The starting design was a 126-residue nanobody, modelled against the strands and neighbouring loops of a PilZ domain-containing protein from unclassified Candidatus Omnitrophota.

Target sequence: MSEKRKFMRFDVAVEVEYMVPGNSAPIEGISVTRNLSREGMQITVNSKLVPGTELEIKLRIPEDVAPVYAKGDLVWVEKSEVKTESASGIKFTQMSPFDRNRILDHVYKEWVEQQIGQNTNAPRNK

Starting binder: QVQLQESGGGLVQAGGSLRLSCAASERTFSINPMGWFRQGPGKEREFAAAINLNGGSTYYADSVKGRFTISRDNDKNTVYLQMNSLKPDDTAVYYCAASRSILLRRFLNEEFIDYWGQGTQVTVSS

A model of the two together, with the target as the first chain:
Amino acid sequence: MSEKRKFMRFDVAVEVEYMVPGNSAPIEGISVTRNLSREGMQITVNSKLVPGTELEIKLRIPEDVAPVYAKGDLVWVEKSEVKTESASGIKFTQMSPFDRNRILDHVYKEWVEQQIGQNTNAPRNK
Amino acid sequence: QVQLQESGGGLVQAGGSLRLSCAASERTFSINPMGWFRQGPGKEREFAAAINLNGGSTYYADSVKGRFTISRDNDKNTVYLQMNSLKPDDTAVYYCAASRSILLRRFLNEEFIDYWGQGTQVTVSS
């Protein structure tokens, strides 16, 4: 369980602020994660952004007073010719091991809460 | 509660330099960015400079770009504004400001500033 938790990615809604650093009018926005793991997330971003863009990130974990600040790389952006925002995958590139564990704890908690809600007649571990 | 305390203001001749400091009473994970606004005689308070405490990106009003440099010392919970080539039009009360949102567009609008210092007077004589 603890080792598999380390790699967990789960459909968890966490509020995110993102911005592309710049001196005048940076591309920036507010989003909510579609999914989240210690290594990255899926959110919607401004459709003008392209893969390889570096982002400043603020994640607000609901039970925590302090947000998580990070940098990330935009790995992929879903193609859209008509939308102002597009689904994207982001990999965290600068985040402390402590903050990565804060993310894991939240993801695991949400996964556990989903299991309780779904009637967990799962077999006992052998 | 975060308290912001400015220092370093004073009287200086045109062409001179001053360095302002802003110390935060504590580093909270909820503060980012920090920066400076200023209010000249008979004018509305206006944005001067900001720094992202996580990534170190800096932002400047056009009126000060190239003459002012914002920097940080995270160990001291302090940001600095180095003001060079000062002009009489730079005469103002300078306010330290901090926000809970990383979005620049929110920081540029003073109604979204979460914490203000008491202000320090800078007077530039001709």

The binder's CDR3 loop made most of the contacts. Its Ile102 lay among target residues Glu17, Tyr18, Glu56, Ile57, Lys58 and Tyr69, while the loop's backbone hydrogen-bonded to Glu17, Glu28 and Lys58. Binder Arg105 formed a salt bridge with target Glu28, and CDR2 reached the target's Gly22, Asn23 and Glu56. Numbering runs sequentially along each chain and follows no antibody scheme.

No experiments stand behind these structures or binding outcomes; all are predictions.

## Round 1: Ile31→Ser and Arg106→Tyr

Binder Ile31, in CDR1, only grazed target Tyr69, and Arg106, in CDR3, brushed target Glu17 and Ile30. For this binder, replacing them with serine and tyrosine was predicted to hinder binding severely. The variant could not be placed reliably on the target, so no contacts explain the drop or show which replacement caused it. The starting design stayed.

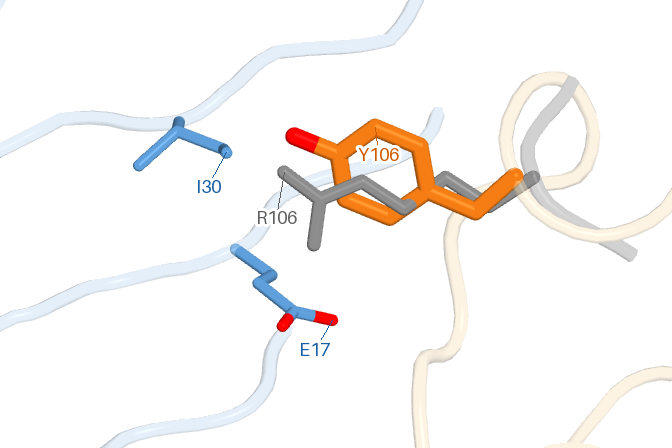
Arg106→Tyr, with the old side chain in gray, the new one in orange, and target Glu17 and Ile30 in blue. Only one of the repeated predictions is pictured each time, with dashes for its possible hydrogen bonds; only those that persist from model to model count as bonds in the text.

## Round 2: Asn32→Gly and Arg100→Glu

In CDR1, Asn32 lightly touched target Tyr69, while Arg100 in CDR3 made a backbone hydrogen bond to target Lys58. Predicted binding under the two replacements was improved, and both were carried forward.

Gly32 still just brushed Tyr69, but Glu100 formed a salt bridge with target Arg60 and a backbone hydrogen bond to Tyr69. An acid plausibly suits the positive patch around Lys58 and Arg60 better than arginine does, although the glycine may also have contributed.

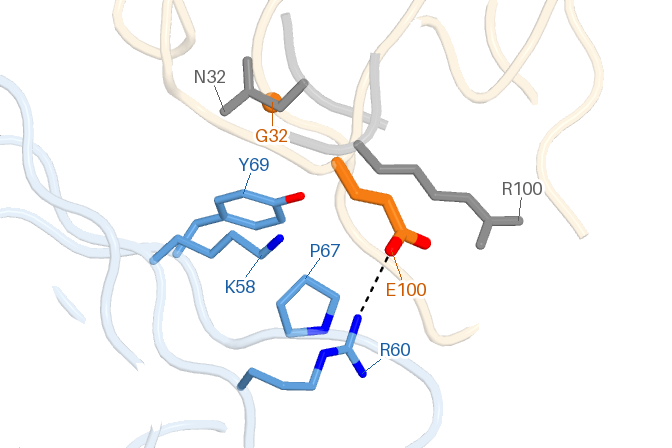
Arg100→Glu and Asn32→Gly, with target Lys58, Arg60, Pro67 and Tyr69.

## Round 3: Arg106→Gly

Binder Arg106 now formed a salt bridge with target Glu17. Computed binding strength for the glycine variant seemed lower than for the best design so far, and it was dropped. Gly106 only skimmed target Glu28, and binder Glu100 lost its bridge to Arg60. Removing the whole side chain probably left this end of CDR3 less supported and more flexible.

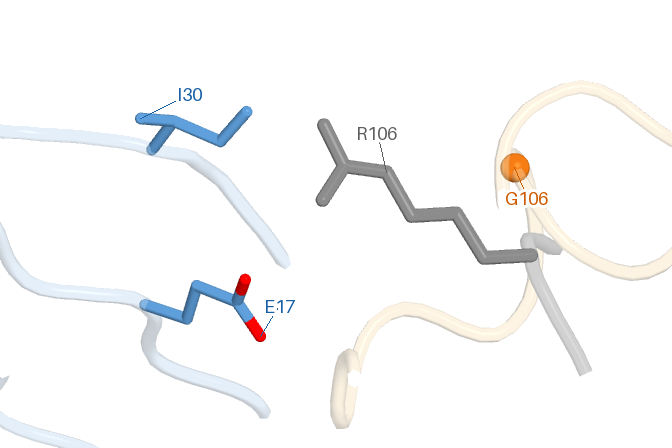
Arg106→Gly, with target Glu17 and Ile30.

## Round 4: Ser101→Asn

Ser101, in CDR3, hydrogen-bonded to target Glu17. Asparagine here was predicted to hinder binding greatly, so serine stayed. No dependable bound structure emerged. Asparagine can also donate hydrogen bonds, which suggests that serine's particular size and geometry mattered.

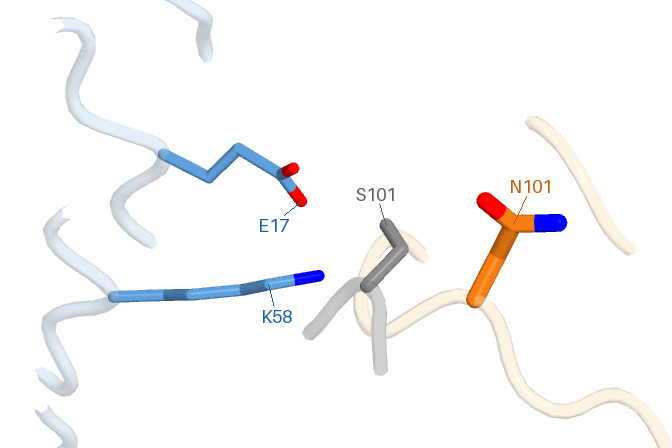
Ser101→Asn, with target Glu17 and Lys58.

## Round 5: Leu103→Gly

Leu103, also in CDR3, rested against target Glu17, Glu28 and Ile30. Modelled binding with glycine was badly impaired, and leucine was retained. The variant had no convincing position on the target. Leucine probably supplies a nonpolar cover for Ile30 and the carbon stems of the glutamates, which glycine cannot do.

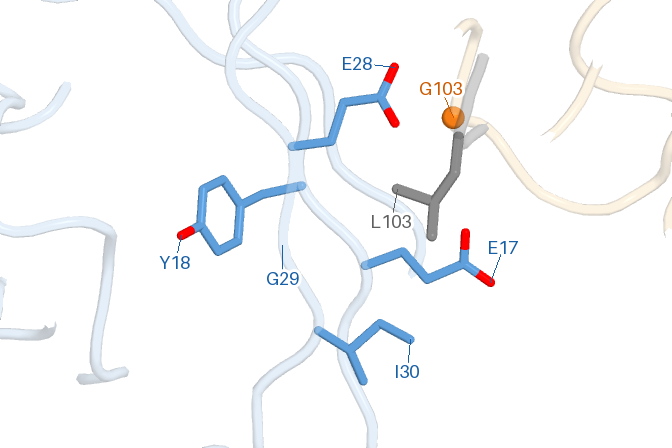
Leu103→Gly, with target Glu17, Tyr18, Glu28, Gly29 and Ile30.

## Round 6: Ser101→Lys

This replacement put a long, positive side chain where binder Ser101 bonded to target Glu17. Expected binding strength was far lower than for the best design so far, which stood. The modelled complex was too uncertain to read. Lysine beside glutamate looks attractive by charge, but it may be too long for a spot that a short hydroxyl group fits.

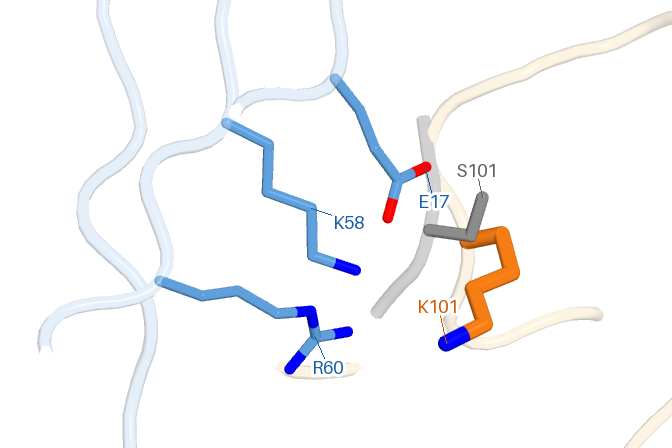
Ser101→Lys, with target Glu17, Lys58 and Arg60.

## Round 7: Phe29→Ser and Ile102→Leu

Phe29, in CDR1, had no consistent target contact, whereas binder Ile102 touched its original neighbours and now target Met19 too. Together, the replacements were predicted to hinder binding, and neither was kept.

Ser29 grazed target Tyr69. Leu102 held its backbone bond to Glu17 but lost Tyr18 and Met19, and binder Leu104 came away from target Pro26. The site may prefer isoleucine's branching, though the change at position 29 could share the blame.

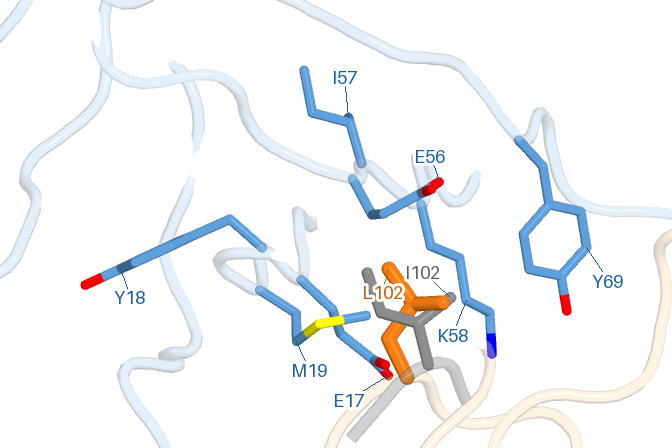
Ile102→Leu, with target Glu17, Tyr18, Met19, Glu56, Ile57, Lys58 and Tyr69.

## Round 8: Ile102→Tyr

Binder Ile102, seated between the target strands carrying Glu17 and Ile57, was next replaced alone. Predicted binding with tyrosine was strongly impaired, so isoleucine remained. There was no trustworthy complex to inspect, but a large ring with a polar tip probably does not fit so closely surrounded a site.

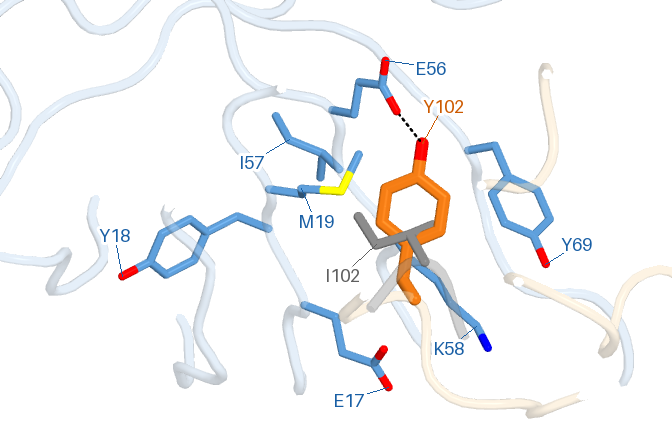
Ile102→Tyr, with target Glu17 to Met19, Glu56 to Lys58, and Tyr69.

## Round 9: Ser99→Arg

Ser99, near the start of CDR3, made no lasting contact with the target. Computed binding strength for the arginine variant seemed far lower than for the best design so far, and it was discarded.

Arg99 found no steady partner either. Some contacts appeared elsewhere, but neighbouring Glu100 lost its bonds to target Arg60 and Tyr69, and binder Ile102 lost touch with Met19. The bulky side chain may have acted indirectly, by shifting the loop.

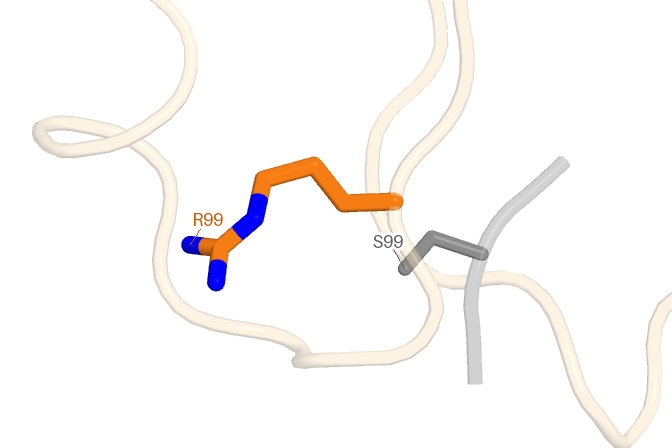
Ser99→Arg, with no target residue near enough to be drawn.

## Round 10: Asn54→Tyr

Asn54, in CDR2, hydrogen-bonded to target Glu56 and leaned on Lys71. For this binder, tyrosine was predicted to help binding, and it was carried forward.

Tyr54 lay against target Glu56, Ala70, Lys71 and Gln94 and hydrogen-bonded to the backbone of Ala70. Its ring likely covered more surface while still offering a polar anchor. Elsewhere, binder Gly32 gained a backbone bond to Tyr69, and Glu100 gained a salt bridge to target Lys58 and contact with Pro67, although Ile102 lost target Met19.

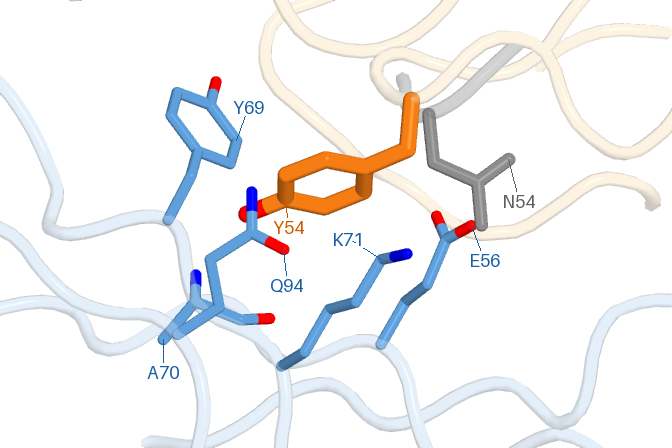
Asn54→Tyr, with target Glu56, Tyr69, Ala70, Lys71 and Gln94.

## Round 11: Leu53→Trp

Next door in CDR2, Leu53 sat against target Tyr69. Modelled binding with tryptophan was impaired, and leucine stayed. Trp53 made no stable contact, while binder Tyr54 picked up Tyr69 but lost its contact with Glu56 and its bond to Ala70. Tryptophan was probably too large for leucine's place and disturbed its neighbour.

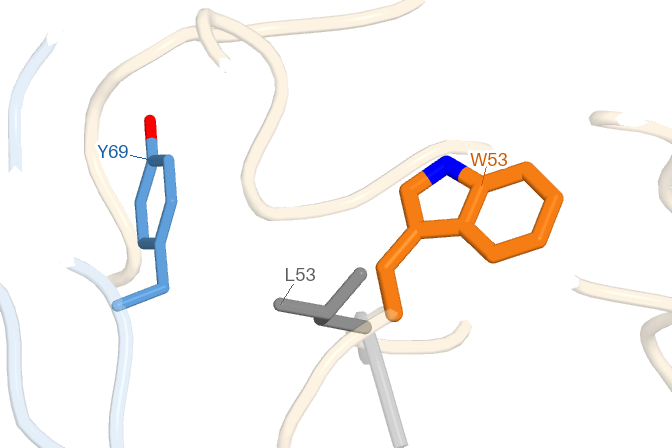
Leu53→Trp, with target Tyr69.

## Round 12: Phe29→Leu and Arg106→Phe

Binder Phe29 by now brushed target Ala66, Pro67 and Tyr69, and Arg106 still paired with target Glu17. Predicted binding strength for the double variant seemed about level with the best design so far, so it was not adopted.

Leu29 touched the target only faintly, and Phe106 settled against target Ile30. Nonpolar contact may have made up for the missing salt bridge, though the two replacements' effects cannot be separated.

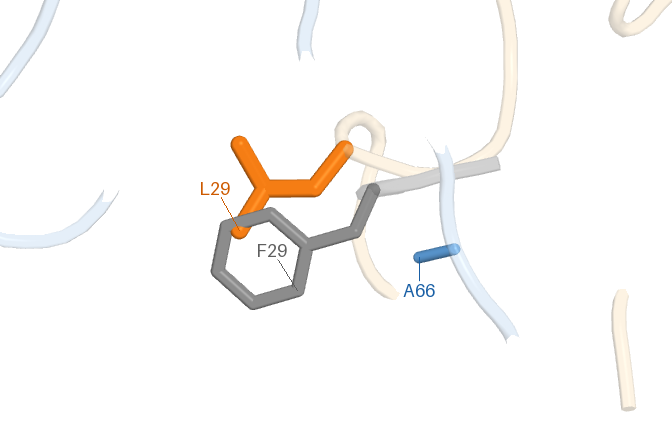
Phe29→Leu, with target Ala66.

## Round 13: Tyr54→Arg and Ile102→Ala

Binder Tyr54 covered the target patch around Ala70, and Ile102 spanned the target strands bearing Glu17 and Ile57. These replacements were predicted to hinder binding severely, and both were dropped. No reliable bound arrangement was found. Losing the ring and shrinking the isoleucine plausibly removed much of the close packing, but their shares are unknown.

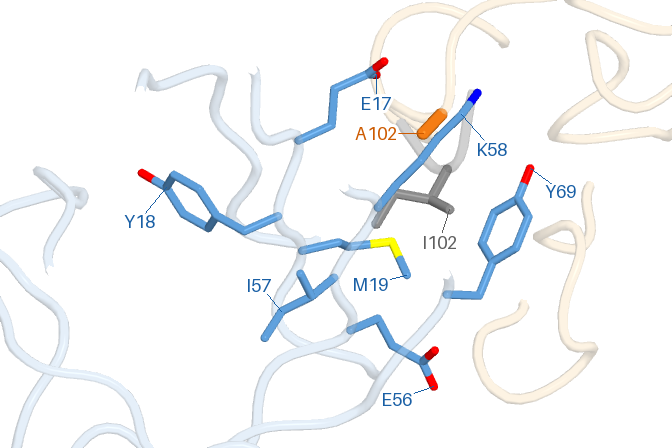
Ile102→Ala, with target Glu17 to Met19, Glu56 to Lys58, and Tyr69.

## Round 14: Phe29→Arg and Ser101→Gly

Binder Phe29 skimmed target Ala66, Pro67 and Tyr69, while Ser101 held its hydrogen bond to target Glu17. Computed binding under this pair was greatly impaired, and neither was kept.

Arg29 stayed peripheral, and Gly101 lost the hydrogen bond. Binder Tyr54 also lost target Gln94, and Glu100 its bridge to Lys58. This fits the earlier signs that position 101 needs serine, although Arg29 may have added to the damage.

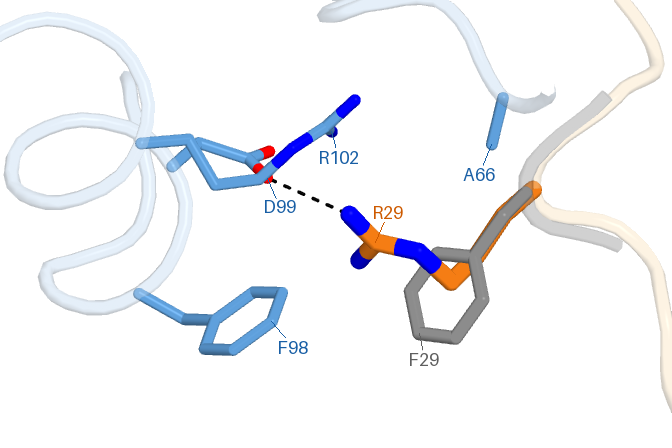
Phe29→Arg, with target Ala66, Phe98, Asp99 and Arg102.

## Round 15: Leu104→Arg

Leu104, in CDR3, rested on target Pro26 and made a backbone hydrogen bond to Glu28. Predicted binding strength for the arginine variant seemed higher than for the best design so far, and it was kept.

Arg104 preserved both interactions, and binder Thr58 gained a backbone bond to target Asn23. Arginine's long stem can pack much as leucine does, and its charge may suit nearby Glu28. It formed no salt bridge, however, so the contacts explain the gain only in part.

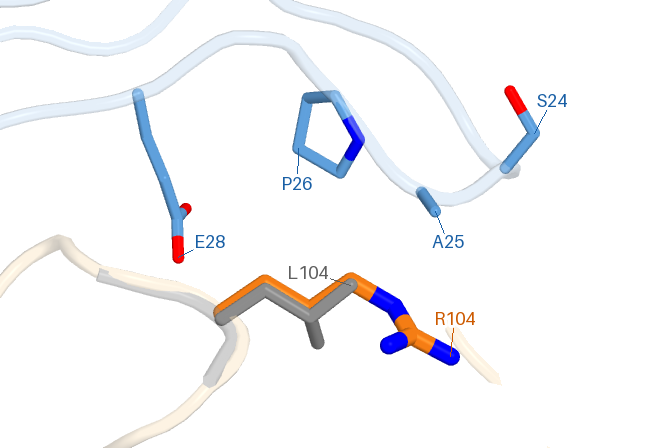
Leu104→Arg, with target Ser24, Ala25, Pro26 and Glu28.

## What this target wants

The best design overall carried Asn32→Gly, Asn54→Tyr, Arg100→Glu and Leu104→Arg. It was predicted to bind far better than the start, with a confidently modelled interface.

Final binder: QVQLQESGGGLVQAGGSLRLSCAASERTFSIGPMGWFRQGPGKEREFAAAINLYGGSTYYADSVKGRFTISRDNDKNTVYLQMNSLKPDDTAVYYCAASESILRRRFLNEEFIDYWGQGTQVTVSS

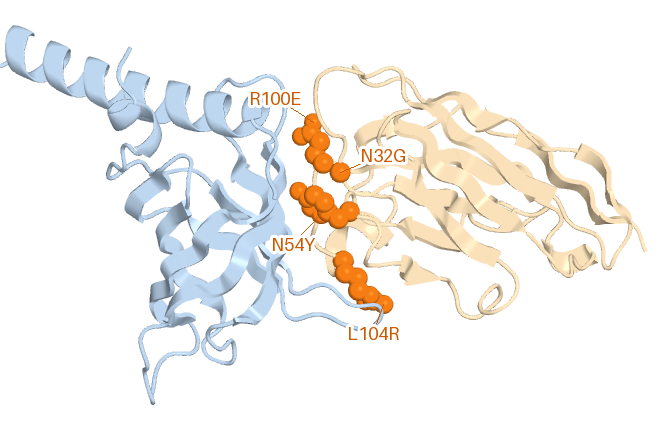
The whole final complex, with the target in pale blue, the binder in pale orange, and side chains that differ from the start as orange spheres.

The predictions favor a CDR3 whose backbone bonds to target Glu17 and Glu28, built around a closely fitted core: small, polar Ser101, branched Ile102 and nonpolar Leu103. Before that core, they favor glutamate at binder position 100, near target Lys58 and Arg60, though it was only tested with Gly32 and its salt bridges were not evident in the final model. After it, they favor arginine at 104. Binder Arg105 paired with Glu28 but was never varied, and position 106 seems to want a substantial side chain, with arginine retained and phenylalanine tolerated alongside Leu29.

In CDR2, the predictions favor a medium-sized nonpolar residue at 53 against target Tyr69, and tyrosine at 54 reaching the backbone of target Ala70. They argue against extra bulk at binder positions 53, 99, 101 and 102, and against glycine at 103, 106 and probably 101.